The target is a carrier domain-containing protein from a Myxococcales bacterium.

Target sequence: MNELDKVALEALAARVAREPSALVPEQRLEEDLRLGSKGLFLLALEVGDALGRVMTFDALATIRTVGDFMALVRSAPTDDEAFQGEPVPSLVPSFVAASSG

Starting antibody Fv, numbered sequentially along each chain: VH: EVKLLESGPGLVQPSQTLSLTCTVSGFSLTNSAISWVRQPPGKGLEWIAAIWQDGTTEYNSALKSRLSINRDTSKSQVFLKMNSLQTEDTAIYFCTRDKLNSPLFYWGPGTMVTVSS VL: DIQMTQSPPSLSASLGDKVTITCQASQDVDDALAWYQQKPGKAPRQLIRYAELRSLGTPSRFSGSGSGRDFSFSISNVASEDIASYYCLQYNNGFTFGAGTKLEIK

Predicted structure:
Amino acid sequence: MNELDKVALEALAARVAREPSALVPEQRLEEDLRLGSKGLFLLALEVGDALGRVMTFDALATIRTVGDFMALVRSAPTDDEAFQGEPVPSLVPSFVAASSG
Amino acid sequence: EVKLLESGPGLVQPSQTLSLTCTVSGFSLTNSAISWVRQPPGKGLEWIAAIWQDGTTEYNSALKSRLSINRDTSKSQVFLKMNSLQTEDTAIYFCTRDKLNSPLFYWGPGTMVTVSS
Amino acid sequence: DIQMTQSPPSLSASLGDKVTITCQASQDVDDALAWYQQKPGKAPRQLIRYAELRSLGTPSRFSGSGSGRDFSFSISNVASEDIASYYCLQYNNGFTFGAGTKLEIK
């Protein structure tokens, strides 16, 4: 398991109170692991900090499973790529308003 | 590597205008908000002004009448002006930048401004 | 304008203690609350954002909780390197710091 996968999987496992070995790609984040959209966003911030990568709210809204999250982490741009180009239009969502759950 | 560096006059007299510059590197000012935060000796942090990615500005309401914030994006510089200085404006002045989804994450080392006759 | 009331203004603790600092907002700031540590002569360092999310490099003995108007920050197993001032920041609408809490170690 590569470094990206290890960091992301361990962080996910800790947040959902599972062992990393108990997580499989087809598990659904909300339905099976009780990780809602706000919890997923906070997880993505934590993982993004650790890996120097940026995951947007719009991208996170498209994922459903552990496998989807892992794939998003692998494909997310680095901080350098995100800050040196034009911002992705969804990079500054009003997540404070979206966190009303 | 993100860096911020404040520069200013050090010592100024009451009633004068303070001019501070924050020089940044490692990012574009059009992609990040820059704030100014000050701290009087032995006292707490006070946010005083911001300039946002789109160039809009925001000010601490108690200081707004004396402040202006501007930038030159081509020189990677943000400028703060404060009119009608008083001795109570003596403080370390920091410039600081948000990280994506993280407020006031990167800080300069600060510059001391002493307002004294 | 949003006011932040931080208490206590100072704390004295022994090594290994648990200490708690609180911040109360004058209006609902949702989860938009951060905590900063400032050691003497240094710029502040963010420890926590979104009320509970530790920033990279923040030791696990630092924790935060709360939402809306009432927030807490705790240091478990206080160590000598924790001598600092601590500030909350609301960032829901503009930016407002709490007045700070100075932590001393006996």
């Amino acid at each position: 398991m590569n470094e990206l996968d290890k960091v992301a999987l361990e962080a996910l496992a800790a947040r959902v109170a599972r062992e990393p070995s108990a997580l499989v790609p087809e598990q659904r984040l909300e339905e099976d692991l009780r990780l809602g959209s706000k919890g997923l966003f906070l997880l993505a911030l934590e993982v993004g900090d650790a890996l120097g990568r940026v995951m947007t709210f719009d991208a996170l809204a498209t994922i459903r499973t552990v496998g989807d999250f892992m794939a998003l982490v692998r494909s997310a741009p680095t901080d350098d790529e995100a800050f040196q180009g034009e911002p992705v239009p969804s990079l500054v969502p009003s997540f404070v308003a979206a966190s009303s759950g | 590597e993100v860096k911020l560096l404040e520069s200013g006059p050090g010592l100024v007299q009451p009633s004068q205008t303070l001019s501070l510059t924050c020089t940044v590197s490692g990012f574009s000012l059009t992609n990040s908000a820059i704030s100014w935060v000050r701290q009087p000796p032995g006292k707490g942090l006070e946010w005083i002004a911001a300039i946002w990615q789109d160039g809009t500005t925001e000010y601490n309401s108690a200081l707004k009448s004396r402040l202006s914030i501007n930038r030159d994006t081509s020189k990677s510089q943000v400028f703060l002006k404060m009119n009608s200085l008083q001795t109570e404006d003596t403080a370390i002045y920091f410039c600081t930048r948000d990280k994506l989804n993280s407020p006031l994450f990167y800080w300069g080392p600060g510059t001391m401004v002493t307002v004294s006759s | 304008d949003i006011q932040m009331t931080q208490s206590p203004p100072s704390l004295s603790a022994s090594l290994g203690d648990k200490v708690t600092i609180t911040c109360q907002a004058s209006q609902d700031v949702d989860d938009a609350l951060a905590w900063y540590q400032q050691k003497p002569g240094k710029a502040p360092r963010q420890l926590i954002r979104y009320a509970e999310l530790r920033s990279l490099g923040t030791p696990s003995r630092f924790s935060g909780s709360g939402s809306g108007r009432d927030f807490s920050f705790s240091i478990s197993n206080v160590a000598s390197e924790d001598i600092a001032s601590y500030y909350c920041l609301q960032y829901n609408n503009g930016f407002t710091f709490g007045a700070g809490t100075k932590l001393e170690i006996k």

All structures and binding outcomes here are computer predictions, not measurements.

The first variant changes L to Y at position 53 of the light chain (H: and L: mark heavy- and light-chain residues; target residues have no prefix). In CDR-L2, L:L53 rests against L45 on a target helix. The variant ranks lower, and the starting design stays. No reliable pose emerges, so it is only a guess that the larger ring fits poorly against the helix.

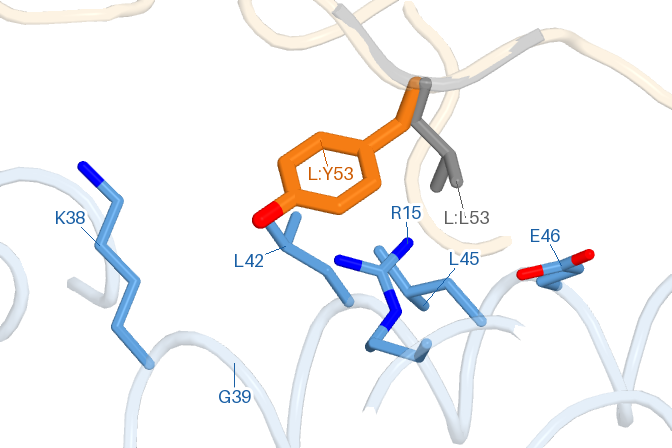
L to Y at L:53, overlaid on the earlier pose near L42, L45 and E46, with the old side chain gray, the new one orange and target residues blue. The close-ups each come from a single predicted structure, whose polar contacts are dashed; the text goes by what most predictions agree on, which may be fewer bonds.

In CDR-H3, H:R97 only grazes F83. Changing R to K at position 97 is expected to hurt, and leaves the binder's placement uncertain. The charge is preserved and the old contact is marginal, so the interface offers little explanation. Arginine may help support the loop.

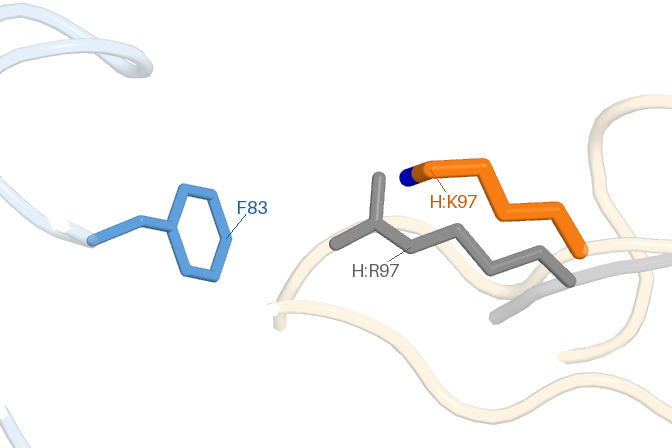
R to K at H:97, with F83.

Further along CDR-H3, H:L100 lies against V54 and F83. With L to W at position 100, predicted binding is improved, and this becomes the best design so far. The indole keeps both partners and adds T56 and P89, plausibly covering more of a largely nonpolar patch. The pose also shifts: H:W52 meets V88, and L:Y50 leaves L42 to contact L91 and hydrogen-bond to its backbone. The gain may therefore extend beyond the edited site.

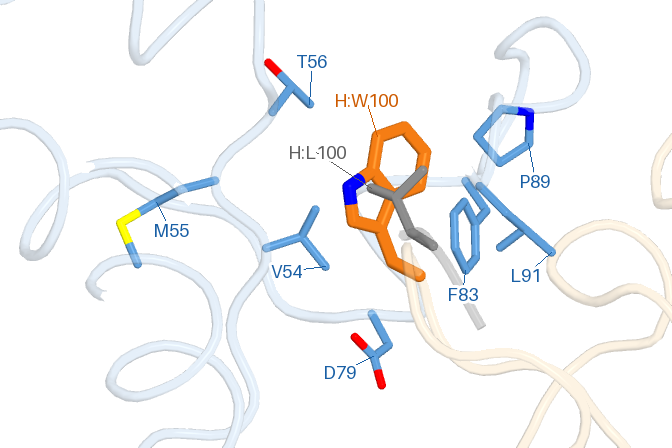
L to W at H:100, among V54, T56, F83 and P89.

One variant combines N to H at position 101 and S to T at position 102 in CDR-H3 with D to T at position 30 and D to S at position 31 in CDR-L1. H:N101 contacts L45, H:S102 and L:D30 skim L91 and V92 respectively, and L:D31 forms a salt bridge with K38. Predicted binding is essentially unchanged, and the edits are not kept. H:H101 adds F41, F57, P89 and a hydrogen bond to the S90 backbone, while L:T30 meets A97. L:S31 holds K38 by only a hydrogen bond, so gains and losses may cancel.

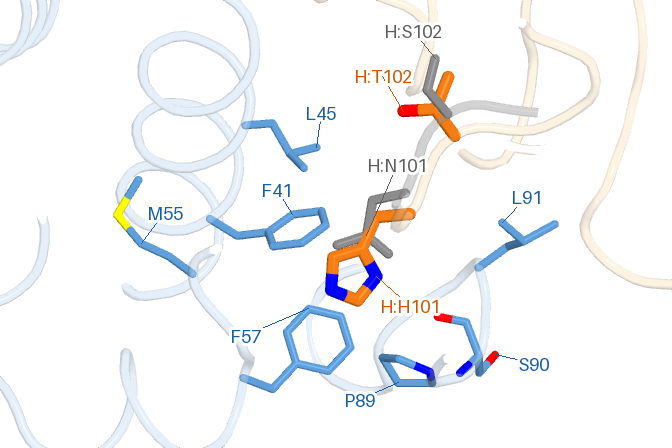
N to H at H:101 and S to T at H:102, near F41, L45, F57 and S90.

In CDR-H1, H:N31 lies against F83 and Q84 and hydrogen-bonds to the backbones of D80 and Q84. A variant with N to R at position 31 ranks about level and is set aside. Arginine retains the packing without the hydrogen bonds, suggesting that those bonds contribute little.

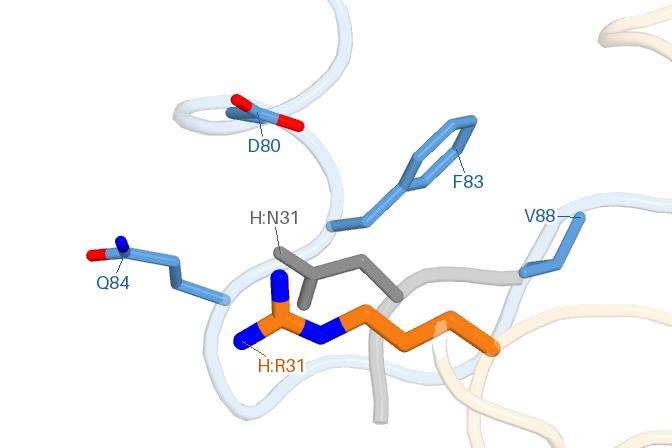
N to R at H:31, beside D80, F83 and Q84.

The next variant has W to N at position 52 and D to Y at position 54 in CDR-H2, plus K to R at position 99 and W to I at position 100 in CDR-H3. H:W52 rests on V88, which H:D54 brushes; H:K99 pairs with D49; and H:W100 covers V54, T56, F83 and P89. It is a poorer predicted binder. In a shifted pose, H:N52 meets F95 and V96, H:Y54 finds no lasting partner, H:R99 bridges D49 and D79, and H:I100 contacts V54, F83 and V88. L:Y50 and L:Y91 lose their packing against L91, which may outweigh the extra salt bridge, but no single edit can be blamed.

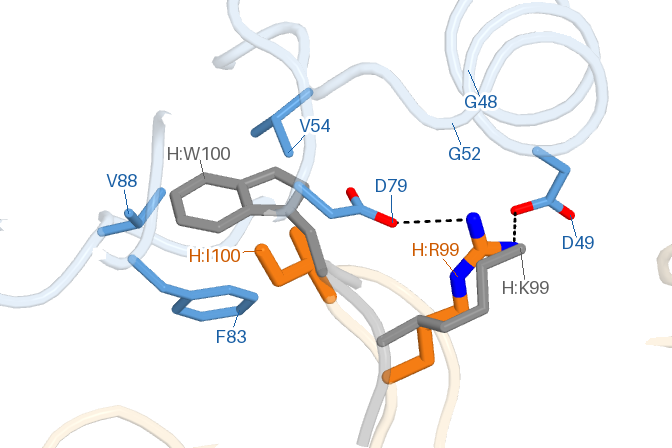
W to I at H:100 and K to R at H:99, with D49, V54, D79 and F83.

H:N101, whose packing partner is L45, is now edited alone: N to Y at position 101. The variant ranks higher and becomes the best design so far. Tyrosine contacts F41, L45, T56, P89 and S90 and hydrogen-bonds to the F57 backbone. Its ring probably fills nonpolar space that asparagine leaves open, while offering a polar tip. Histidine reached a similar area without a net gain, though alongside other edits.

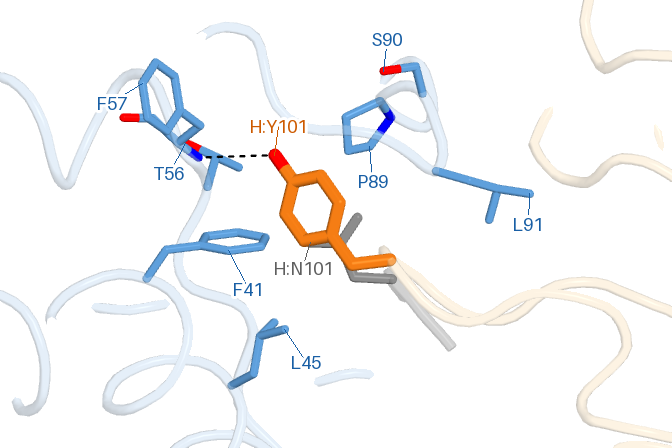
N to Y at H:101, among F41, L45, T56, F57 and P89.

In CDR-L3, L:N92 makes only glancing contact with V92. Changing N to T at position 92 leaves predicted binding much as it was, and the edit is not adopted. Threonine is equally peripheral, which probably explains the indifference.

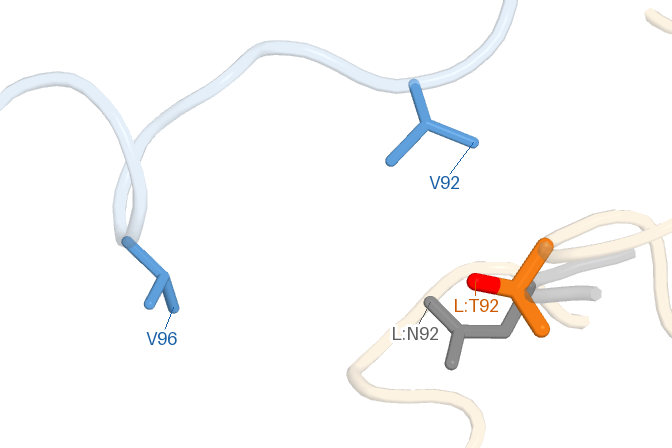
N to T at L:92, near V92 and V96.

The framework residue L:R49 lies along L45 and forms a salt bridge with D49. Changing R to E at position 49 is expected to hurt. The new carboxylate sits close to that of D49, so attraction likely gives way to repulsion. L:Y50 also loses its hydrogen bond to the L91 backbone.

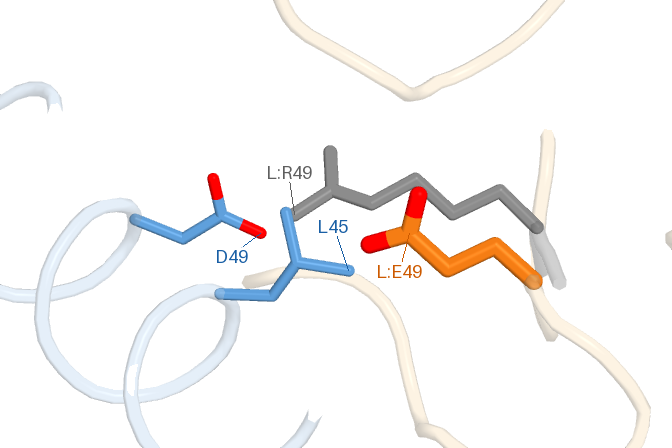
R to E at L:49, with L45 and D49.

Another variant joins S to G at position 32 and P to M at position 103 of the heavy chain with Y to N at position 50 and L to F at position 56 of the light chain. H:S32 grazes F83 and V88, H:P103 grazes L91, and L:L56 leans on D49. L:Y50, in CDR-L2, spans F41, L42, L45 and P93 and bonds to the L91 backbone. Predicted binding is sharply reduced, with no dependable pose. Removing the well-connected tyrosine ring is a plausible cause, though the other edits may contribute.

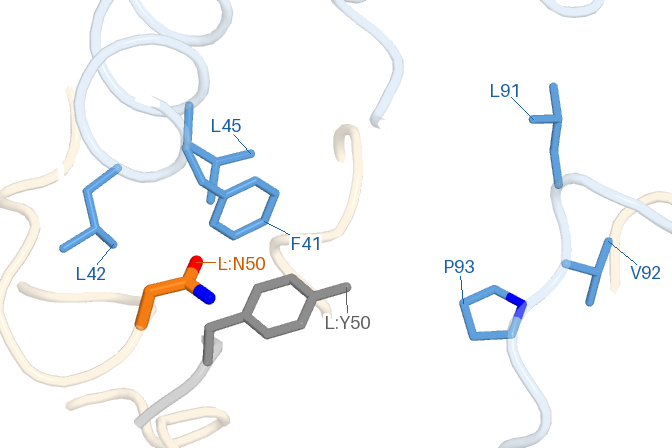
Y to N at L:50, near F41, L42, L45 and L91.

W to I at position 100 of the heavy chain returns, now with A to V at position 51, N to T at position 92 and N to S at position 93 of the light chain. H:W100 contacts V54, T56, A82, F83, V88 and P89; of the light-chain residues, only L:N92 brushes the target, at V92. This is a better predicted binder, and all four edits pass into the best design so far. H:I100 keeps V54, F83 and P89, while the light-chain edits add no contacts. A compact branched side chain may fit well beside H:Y101, but the smaller footprint does not itself explain the gain, and no edit can take sole credit.

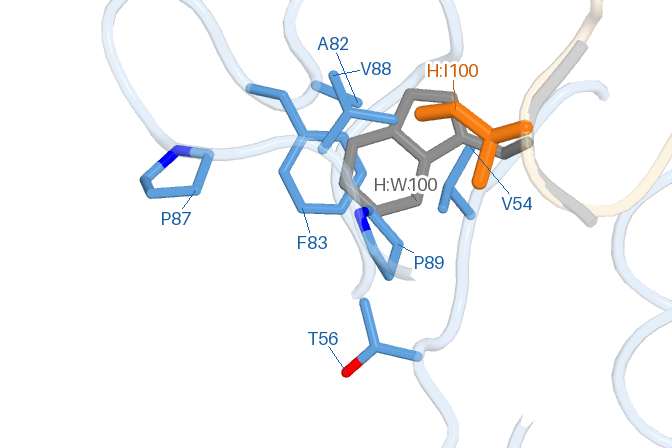
W to I at H:100, with V54, F83 and P89.

D to P at position 98 of the heavy chain is tried with R to S at position 49, Y to F at position 50 and R to K at position 54 of the light chain. H:D98 skims L91 and L:R54 skims D49. L:R49 pairs with D49, and L:Y50 covers F41, L42 and L45 while bonding to the L91 backbone. The variant ranks far lower and cannot be placed reliably. Serine cannot make the salt bridge, phenylalanine lacks the hydroxyl, and proline may distort CDR-H3; any of these could matter.

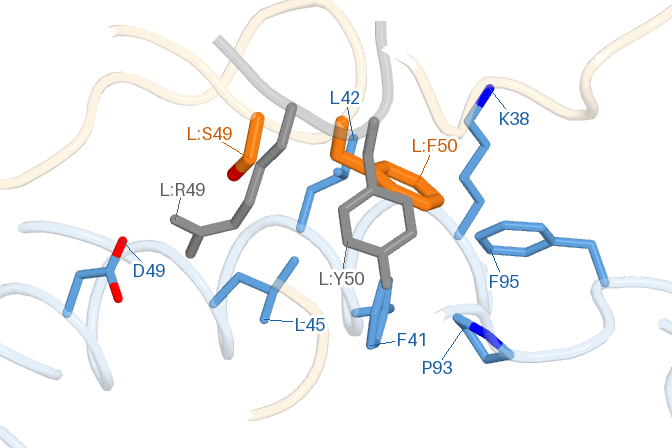
Y to F at L:50 and R to S at L:49, near F41, L42, L45 and D49.

In CDR-L1, L:A32 lies just within reach of V92. With A to G at position 32, the ranking hardly moves, and alanine stays. Glycine remains marginal, suggesting that the methyl group matters little. New contacts elsewhere, including H:Y101 with L91 and L:Y91 with V92, bring no evident benefit.

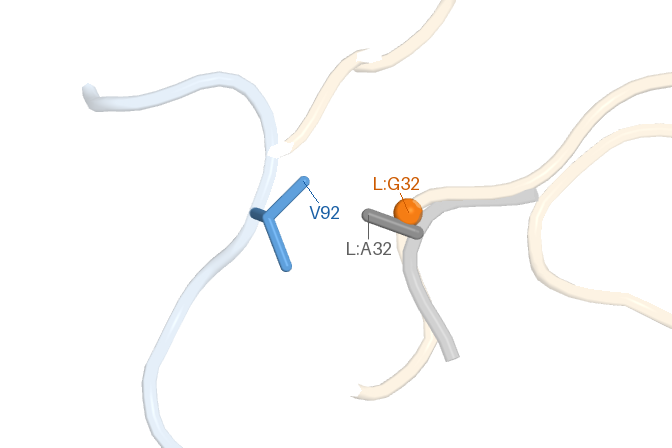
A to G at L:32, beside V92.

L:R49, still paired with D49, now undergoes R to H at position 49. Predicted binding is greatly reduced. Histidine, shorter and mostly uncharged, scarcely reaches L45 or D49. Together with the glutamate result, this suggests that the salt bridge itself matters, beyond merely avoiding repulsion.

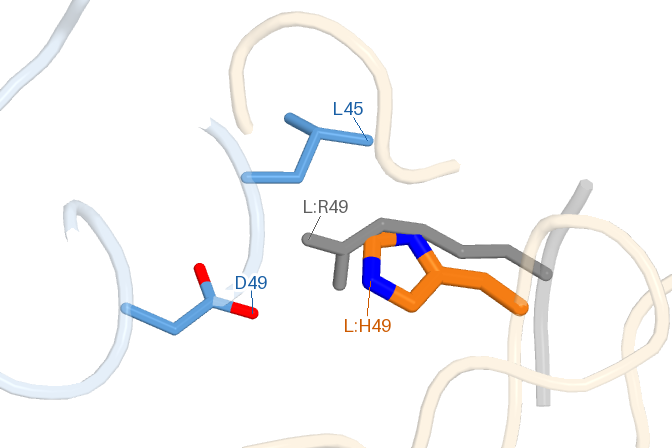
R to H at L:49, with L45 and D49.

H:I100 sits against V54, F83 and P89. Changing I to E at position 100 gives a much poorer predicted binder. Glutamate still touches V54 and F83 but loses P89. The likely cost is burying a charge in a patch that has accommodated leucine, tryptophan and isoleucine.

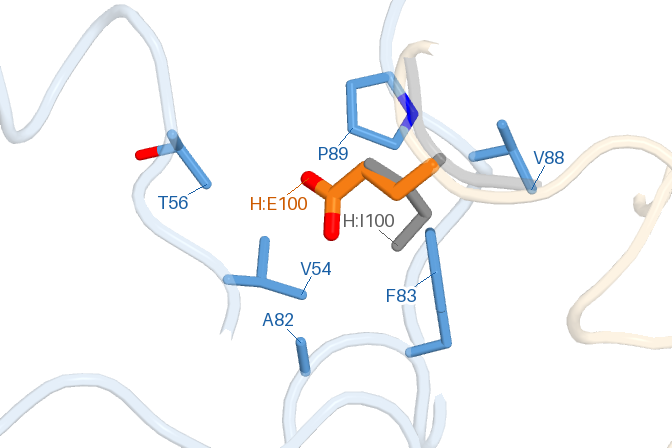
I to E at H:100, among V54, F83 and P89.

A further variant makes N to I at position 31, D to W at position 98 and Y to L at position 101 of the heavy chain, with R to Y at position 49 of the light chain. H:N31 lightly touches the loop around F83, and H:D98 brushes L91. H:Y101 contacts F41, L45, T56 and P89 and bonds to the F57 backbone, while L:R49 pairs with D49. The combination is expected to hurt badly, and no trustworthy pose results. Giving up both the aromatic anchor and the salt bridge is a likely reason, though the edits cannot be separated.

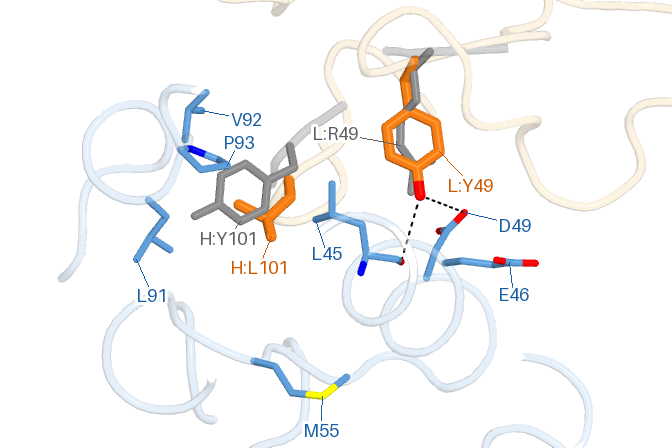
Y to L at H:101 and R to Y at L:49, near L45, D49 and L91.

The best design overall carries H:I100, H:Y101, L:V51, L:T92 and L:S93. It ranks far above the start, and its interface is modelled with confidence.

Final sequence: VH: EVKLLESGPGLVQPSQTLSLTCTVSGFSLTNSAISWVRQPPGKGLEWIAAIWQDGTTEYNSALKSRLSINRDTSKSQVFLKMNSLQTEDTAIYFCTRDKIYSPLFYWGPGTMVTVSS VL: DIQMTQSPPSLSASLGDKVTITCQASQDVDDALAWYQQKPGKAPRQLIRYVELRSLGTPSRFSGSGSGRDFSFSISNVASEDIASYYCLQYTSGFTFGAGTKLEIK

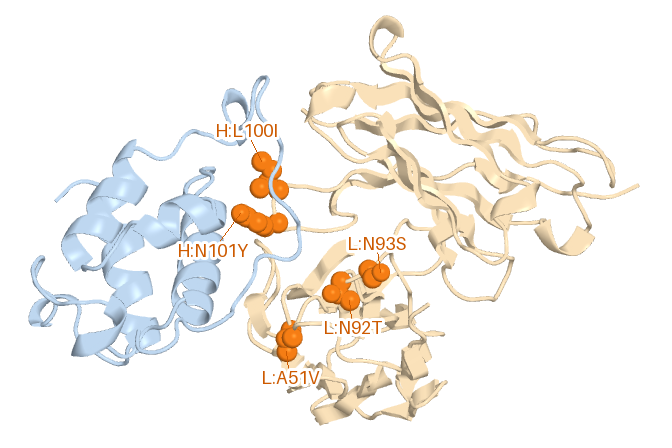
The final complex, with the target pale blue, the binder pale orange and side chains that differ from the start as orange spheres.

The predictions favor a binder that covers this target's nonpolar surface with CDR-H3 and CDR-L2. H:100 needs a hydrophobic side chain against V54, F83 and P89, though not necessarily the largest. H:101 does best with tyrosine, contacting F41 and L45 and bonding to the F57 backbone. L:Y50 plays a similar role across F41, L42, L45 and the L91 backbone, although it is never edited alone. Beside it, leucine is preferred to tyrosine at L:53.

Around this core, the predictions favor complementary charges, above all L:R49 facing D49. The salt bridges from H:K99 to D49 and from L:D31 to K38 also persist, but are not tested in isolation. The single edits tried at H:31, L:32 and L:92 make little difference. The changes to avoid are an acid at H:100, loss of the positive charge at L:49, and even the conservative swap to lysine at H:97.